Designing a minibinder for a Mut7-C RNase domain

A surface made mostly of loops offers a helical binder an awkward mixture of greasy side chains to cover and exposed backbone groups that want hydrogen bonds. That was the problem posed by this proline-rich site on the Mut7-C RNase domain-containing protein of a Spirochaetales bacterium. All structures and binding outcomes here were predicted from modeled complexes, and none was measured.

The target sequence: MQRQARPPIPIPSFILDVHLGKLARYLRLLGFDVAYANHWDDPEIVQKALEEHRTILTRDRGLLERKAVVSGYLVQNLKPEDQLQEVLDRFGLRPFLDPYSRCPLCGTPIEPISKEQVLSLLPPKVAKRYRKFYHCPSCGKVYWKGDHFRNLGELIQRARKASS

The starting binder, a 76-residue minibinder: GLLEELFRRFREATERGDYREAYRVLQEIYEKYQRASKEEREEMLREVEELLERLKRSGNPGYHMLQWFYNFYLRR

Here is the predicted structure of the unmutated complex.
Amino acid sequence: MQRQARPPIPIPSFILDVHLGKLARYLRLLGFDVAYANHWDDPEIVQKALEEHRTILTRDRGLLERKAVVSGYLVQNLKPEDQLQEVLDRFGLRPFLDPYSRCPLCGTPIEPISKEQVLSLLPPKVAKRYRKFYHCPSCGKVYWKGDHFRNLGELIQRARKASS
Amino acid sequence: GLLEELFRRFREATERGDYREAYRVLQEIYEKYQRASKEEREEMLREVEELLERLKRSGNPGYHMLQWFYNFYLRR
């Protein structure tokens, strides 16, 4: 009986319309699986949502009214920081925050990497100040907690407080 | 119905903001569905469809969680 259980049902993954780029970045930084590109049109978004089993997030009611849309949500707030809290609440995601786990640019899970492996890519001040580094295997960017994620700390704090 | 107790737990969890429990209940529904006979699965689908309509009308926070689960895990 031990390890025969199936994996847990994953939480929702999303696809965002082109106007929600900052929201997409925030969700990825908090560890959520988000598809986004700034050039997709509505038919392409709908097709990808079906193929990849993603819930559409948009402010465009017309997109959600298309017959092929089976899972979608009309985002009400205008500011990306408020949109983030709205989505976290509407889909019950606050228990599942995993900050700094995904590349904000492409959404690929980032992986730990030793300082020694990336030392030539680091500014000297960063190499001196930080010990833990991550890289995106898809796009090759290197990350660390600090300048790349300055405003995310406030977003994480707000996201965690509302879960109580 | 076949899912009556699980639906009660799901709604109560979402109403109190216990979303880890809410997703756990969806996991239990999926497991029961996978073990069910063809006839029982058809009944379970009707029961979930009815709950979806109720949650949509009431604006219950569990609606979008259940919609996603129904469309991608049960109807597939």
């Amino acid at each position: 009986m031990q390890r025969q259980a199936r994996p847990p049902i994953p939480i929702p993954s999303f696809i965002l319309d082109v106007h929600l780029g900052k929201l997409a970045r925030y969700l990825r930084l908090l560890g959520f699986d988000v598809a986004y590109a700034n050039h997709w049109d509505d038919p392409e978004i709908v097709q990808k949502a079906l193929e990849e089993h993603r819930t559409i997030l948009t402010r465009d009611r017309g997109l959600l009214e298309r017959k092929a849309v089976v899972s979608g949500y009309l985002v009400q707030n205008l500011k990306p920081e408020d949109q983030l809290q709205e989505v976290l609440d509407r889909f019950g995601l606050r228990p599942f925050l995993d900050p700094y786990s995904r590349c904000p640019l492409c959404g690929t899970p980032i992986e730990p990497i030793s300082k020694e492996q990336v030392l030539s890519l680091l500014p000297p001040k960063v190499a001196k100040r930080y010990r833990k580094f991550y890289h995106c295997p898809s796009c090759g960017k290197v990350y660390w907690k600090g300048d790349h994620f300055r405003n995310l700390g406030e977003l994480i704090q707000r996201a965690r407080k509302a879960s109580s | 119905g076949l899912l009556e107790e699980l639906f009660r737990r799901f709604r109560e969890a979402t109403e109190r903001g216990d979303y880890r429990e809410a997703y756990r209940v969806l996991q239990e529904i999926y497991e029961k569905y996978q073990r069910a006979s063809k006839e029982e699965r058809e009944e379970m689908l009707r029961e979930v469809e009815e709950l979806l309509e109720r949650l949509k009308r009431s604006g219950n926070p569990g609606y979008h969680m259940l919609q996603w689960f129904y469309n991608f895990y049960l109807r597939r």

The binder faced the target mainly with two helices. Its second helix, carrying Tyr19, Arg20 and Tyr23, lay against the target's Pro8 to Pro12 and Phe91 to Phe96. Its fourth, carrying Trp68 and Phe72, shared the first of those stretches and extended to the target's His53, Arg54, Val70 and Ser71. Each round tested binder substitutions on the working design, the best sequence so far.

Round 1 combined Y30F, W68L, F72H and R76T, which made the predicted interaction much weaker. No reliable binding pose emerged. Trp68 had covered the target's Ile9 to Pro12, and Phe72 the neighboring patch around Arg54. Shrinking one and making the other polar may have cost too much packing, though the four changes could not be separated.

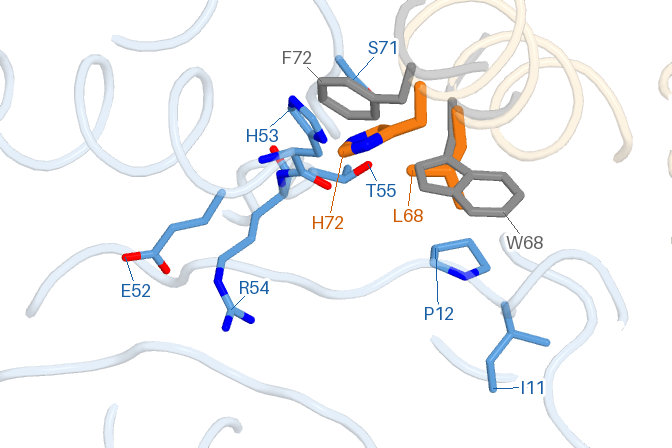
W68L and F72H laid onto the earlier pose near target Ile11, Pro12 and Arg54, with old side chains gray, new ones orange and target residues blue. Each close-up shows one of several predicted models, with close polar atoms joined by dashes; some don't hold up in repeat predictions, and the text doesn't count them.

In round 2, the affinity of the Y19N, Y23V, Q27A and W68I variant was estimated to be far lower than the working design's. The model could not place it with confidence. Three aromatic rings had gone, along with the side chains at 23 and 27, positions that had hydrogen-bonded to the backbone of target Phe91 and Ile9.

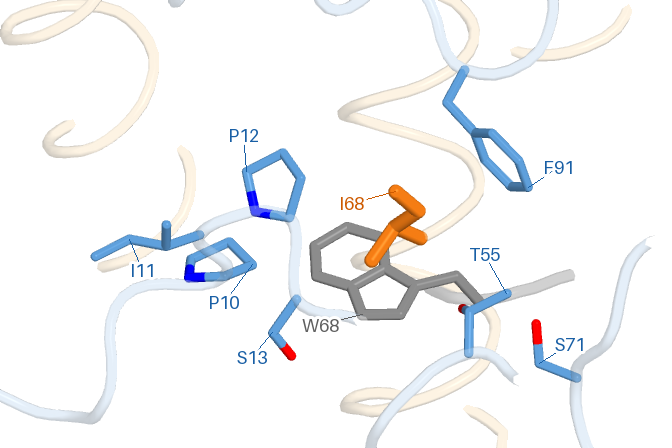
W68I beside target Pro10, Ile11 and Pro12.

Round 3 tried L26R, whose predicted affinity trailed the working design's. Leu26 had only grazed target Ile9, whereas arginine hydrogen-bonded to the backbone of target Pro10, and binder Trp68 gained a bond to the backbone of target His53. The new bonds did not explain the loss; perhaps a charge was costly in such nonpolar surroundings.

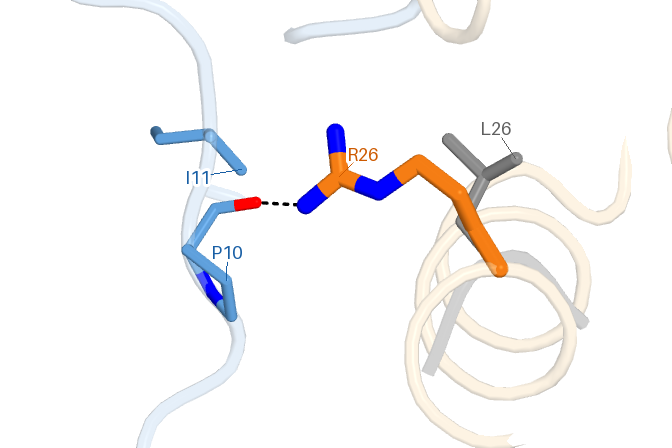
L26R beside target Pro10 and Ile11.

The Y19R variant of round 4 lost a great deal of predicted affinity. Arginine rested on target Gly92 and Pro95 just as tyrosine had, so the contacts alone gave no reason. A flat ring plausibly covers glycine and proline better than a flexible, charged chain does.

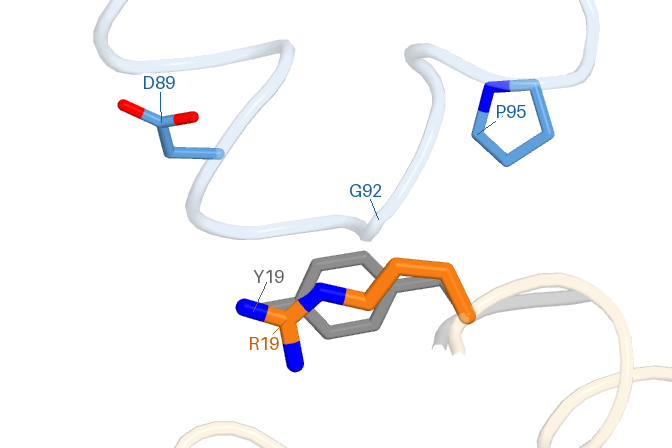
Y19R near target Asp89, Gly92 and Pro95.

Under R20Q, Y23E, H64M and F72L in round 5, computed affinity went down sharply. The binder adopted a different pose. Gln20 found no steady partner, while Glu23 left the patch around target Ile11 and Phe96 for a salt bridge with target Arg158. Forming a salt bridge elsewhere evidently did not compensate for leaving the original arrangement.

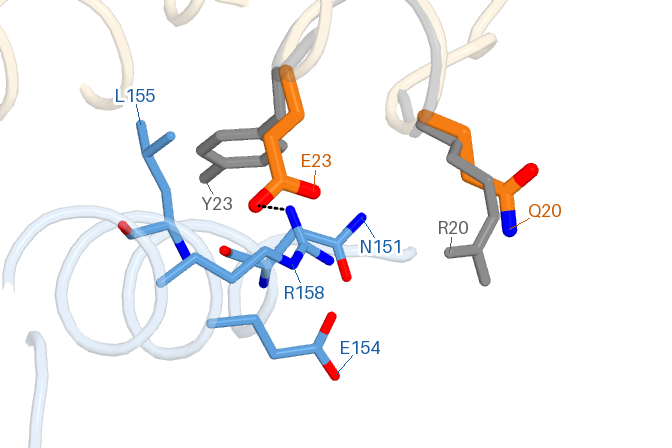
Y23E and R20Q, with the old binder laid onto the new pose, near target Leu155 and Arg158.

Round 6 tested H64P, which weakened the modeled interaction. Proline, in the binder's fourth helix, still met target Arg90 and Phe91 but lost histidine's contact with the target's Tyr73. That lost packing may have mattered in this sequence background.

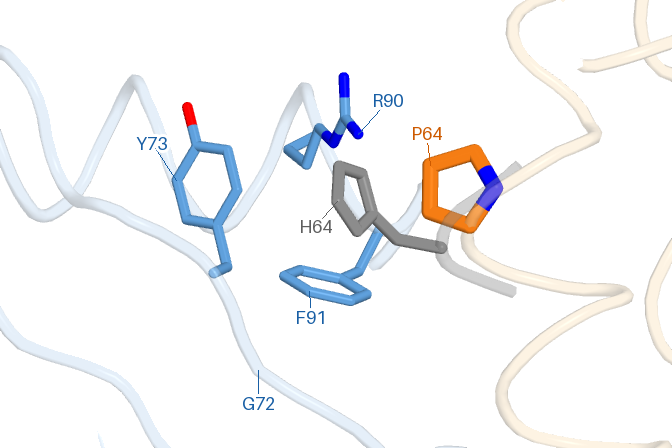
H64P near target Tyr73, Arg90 and Phe91.

For Y23P, in round 7, affinity was estimated to be far below the working design's, and no dependable pose was found. Tyr23 had packed against target Ile11, Pro12 and Phe96 while bonding to the backbone of Phe91. Proline lacks both the aromatic ring and the hydroxyl, and might also have distorted the helix.

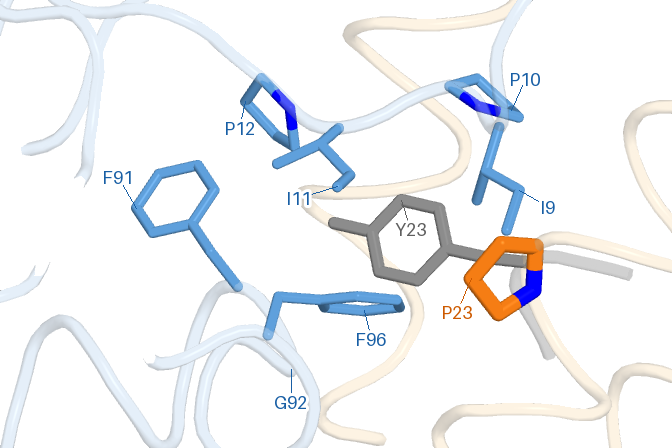
Y23P among target Ile11, Pro12, Phe91 and Phe96.

Round 8 brought Y23N, L26W, Q34N and P61K, and predicted affinity fell well short of the working design's. The binder's placement became uncertain. Of the residues replaced, only Tyr23 had made substantial contact, so its loss was the natural suspect, although a bulky Trp26 could also have interfered.

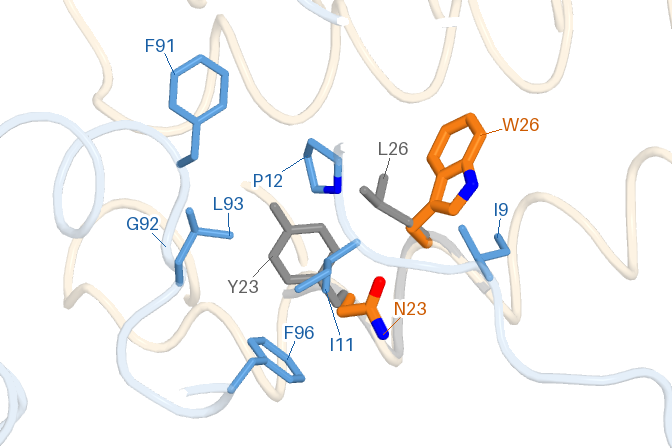
Y23N and L26W laid onto the earlier pose near target Ile9, Ile11 and Phe96.

The M65I variant of round 9 gained predicted affinity and became the working design. Both side chains packed against target Phe91. The unchanged contact left the gain unexplained, but branched isoleucine is less flexible than methionine and may have fitted the ring at a smaller cost in freedom.

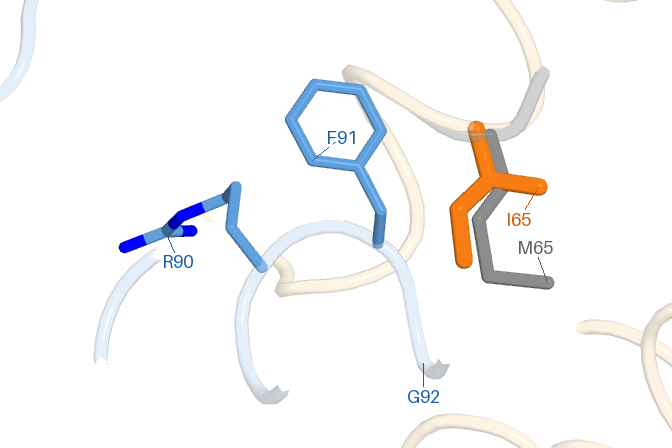
M65I beside target Arg90, Phe91 and Gly92.

With Y23L, Q27M, Q67M and F72E in round 10, expected affinity dropped steeply, and no convincing complex formed. Gln27 and Gln67 had been marginal contacts in the working design. More likely causes were the loss of Tyr23's ring and hydroxyl and the charge placed where Phe72 had packed.

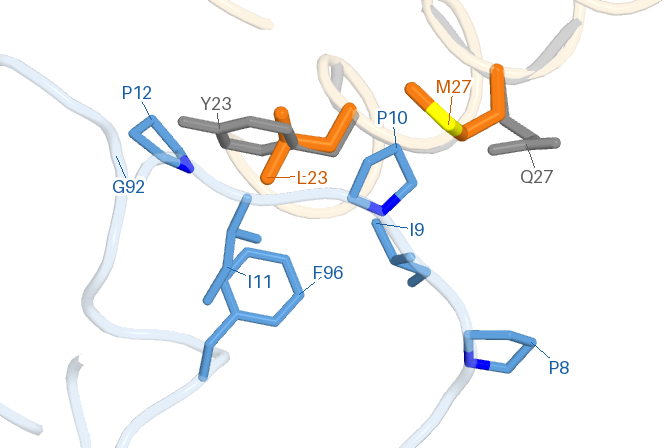
Y23L and Q27M laid onto the earlier pose near target Pro8, Ile11 and Phe96.

In round 11, Q27A, H64P, N71A and R75G strengthened the predicted interaction, and all four were carried forward. Ala27 settled against target Pro10, where glutamine had only brushed Pro8. Ala71 still touched target Val70, and binder Gln67 took over the hydrogen bond to its backbone. Pro64 kept only target Arg90, and position 75 remained out of steady contact. Smaller side chains may have allowed a closer fit, but none could be credited alone. H64P had been unfavorable by itself, so either its context mattered or its companions outweighed it.

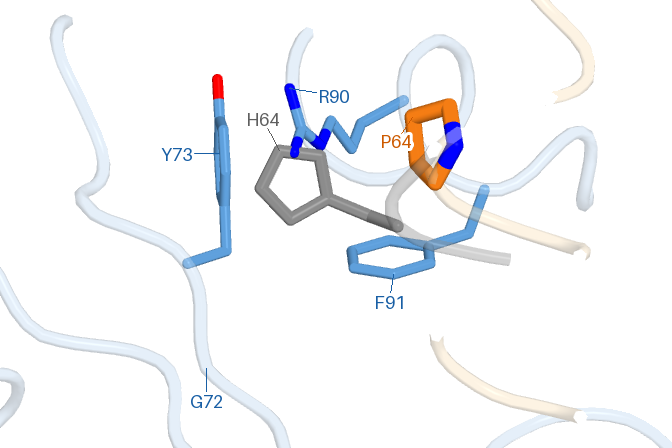
H64P near target Gly72, Tyr73, Arg90 and Phe91.

Round 12 introduced R20N, Y23N, A27D and P64L, with estimated affinity far below the new working design's. No pose could be trusted. Arg20 and Tyr23 had bonded to the backbone of target Pro95 and Phe91 and both packed on Phe96, which short asparagines probably could not reproduce.

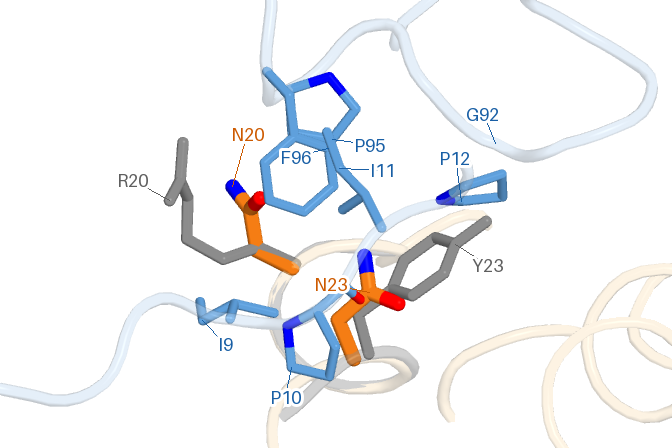
Y23N and R20N laid onto the earlier pose near target Ile11, Pro95 and Phe96.

The affinity predicted for G17L, Y19H, W68Y and F72H in round 13 trailed the working design's. Tyr68 added hydrogen bonds to the backbone of target Pro10 and Ile11, and His19 kept its predecessor's partners. However, His72 lost target Val70, binder Arg20 lost target Phe96, and Ala27 shifted from target Pro10 to Pro7. As in round 3, extra hydrogen bonds did not guarantee a better result.

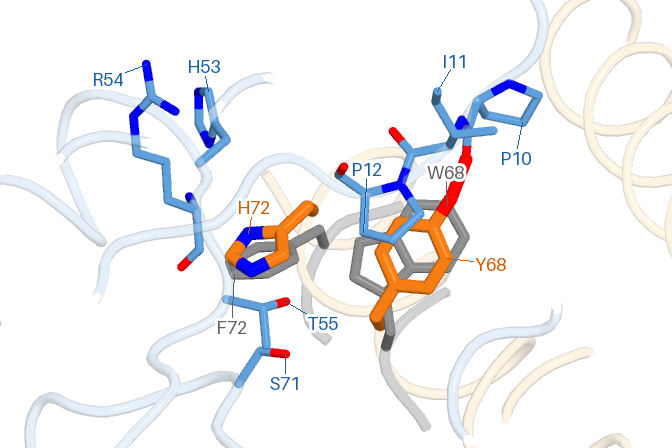
F72H and W68Y near target Pro10, Ile11, His53 and Arg54.

In round 14, the F72D variant lost predicted affinity. Phenylalanine had lain across target His53, Arg54, Val70 and Ser71, whereas aspartate hardly reached that surface, and binder Gln67 lost its bond to Val70. Despite the nearby arginine, the patch seemed to favor coverage over a negative charge.

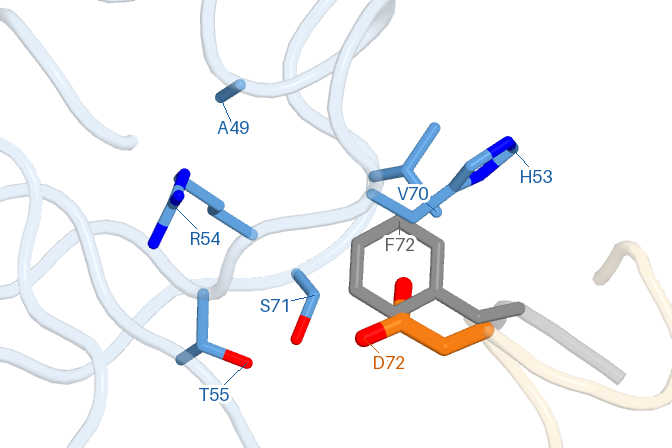
F72D near target His53, Arg54, Val70 and Ser71.

Under Y19H, R24V, I65T and Y73D in round 15, computed affinity fell heavily, leaving no credible pose. Polar residues had replaced the binder's packing against target Pro95, Phe91 and Pro10. Since His19 had allowed a pose in round 13, the other substitutions probably contributed.

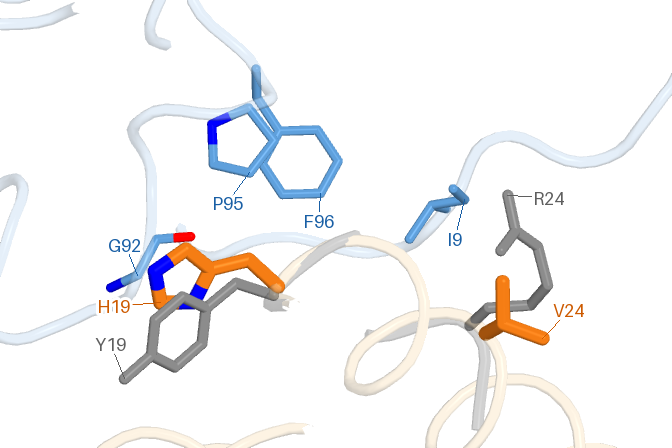
Y19H and R24V laid onto the earlier pose near target Ile9, Gly92 and Pro95.

Round 16 combined V48A, P64H, A71N and F72M, leaving the predicted interaction neither clearly stronger nor weaker, and the working design stayed. His64 regained the target's Tyr73, Asn71 added target Ser71, and Met72 kept most of phenylalanine's partners. The binder also lost Gln67's bond and its own Tyr73's contact with target Pro10, so gains and losses may have canceled.

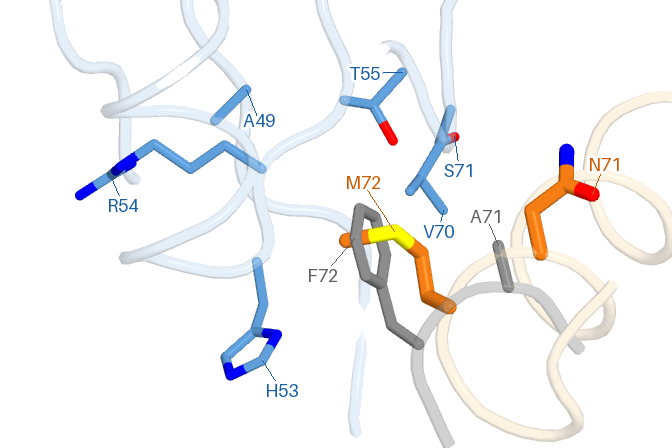
F72M and A71N near target His53, Arg54, Val70 and Ser71.

In round 17, affinity with Y23R, A27M, I65N and Q67F was estimated to be much lower than the working design's. The pose changed. Arg23 still touched target Ile11 and Phe96 but bonded to the backbone of Gly31 and Phe96 instead of Phe91, while Asn65 left target Phe91 for Pro95 and Arg160. Losing both links to Phe91 may have let the binder slip.

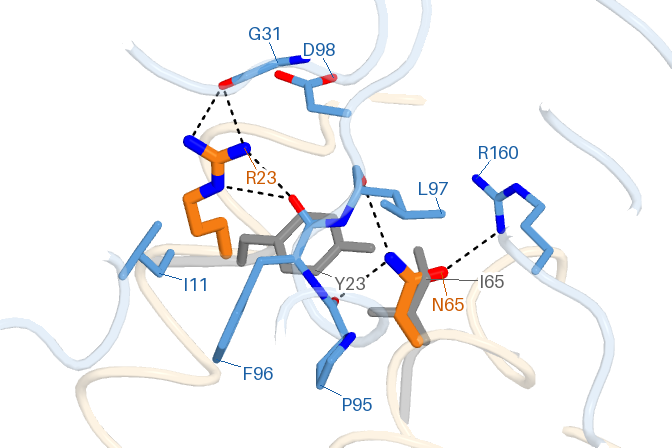
Y23R and I65N, with the old binder laid onto the new pose, near target Ile11, Pro95, Phe96 and Arg160.

Round 18 tried F72W, whose predicted affinity roughly equaled the working design's, and it was not adopted. Tryptophan kept phenylalanine's partners and reached target Leu50, but binder Gln67 and Ala71 both lost target Val70. The larger ring apparently traded one contact for others.

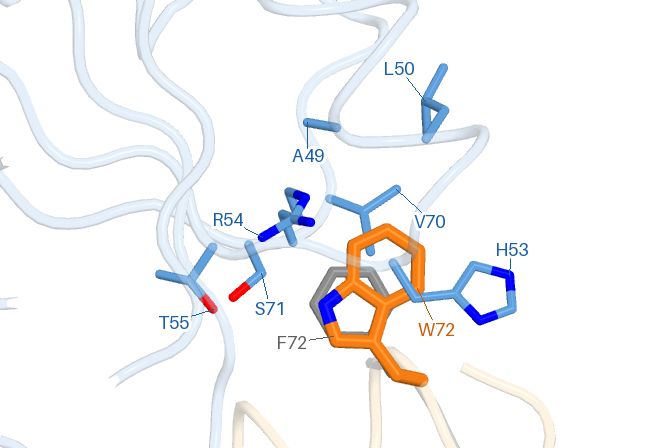
F72W near target Leu50, His53, Arg54 and Val70.

The best design overall was that of round 11, carrying Q27A, H64P, M65I, N71A and R75G. Its interface was modeled with confidence, and it was predicted to bind far better than the start.

Its sequence: GLLEELFRRFREATERGDYREAYRVLAEIYEKYQRASKEEREEMLREVEELLERLKRSGNPGYPILQWFYAFYLGR

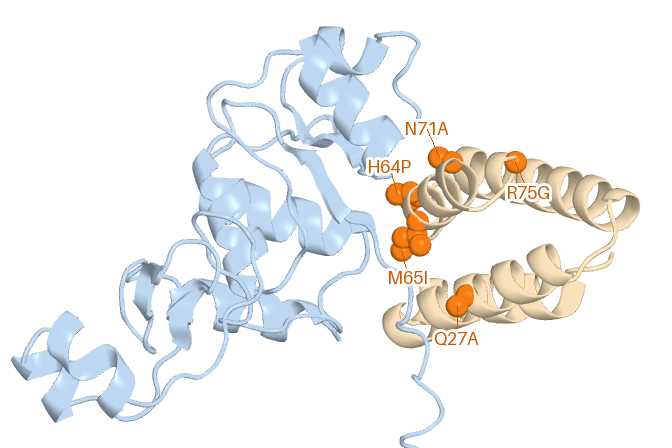
The whole final complex, with the target pale blue, the binder pale orange and the side chains that differ from the start as orange spheres.

For this target, the predictions favored broad, mostly nonpolar coverage with a few backbone hydrogen bonds. On the binder, they favored Tyr19 over target Gly92 and Pro95, and Tyr23 between target Ile11 and Phe96, bonded to Phe91. Every variant lacking Tyr23 fared far worse, though only proline was tested alone. Isoleucine was preferred to methionine at 65, against target Phe91, and position 72 suited a large hydrophobic residue: phenylalanine, tryptophan or possibly methionine. Arg20, Trp68 and the alanines at 27 and 71 belonged to the best interface but were never tested singly. The predictions argued against arginine at 19 or 26, aspartate at 72, and stripping several aromatic rings at once.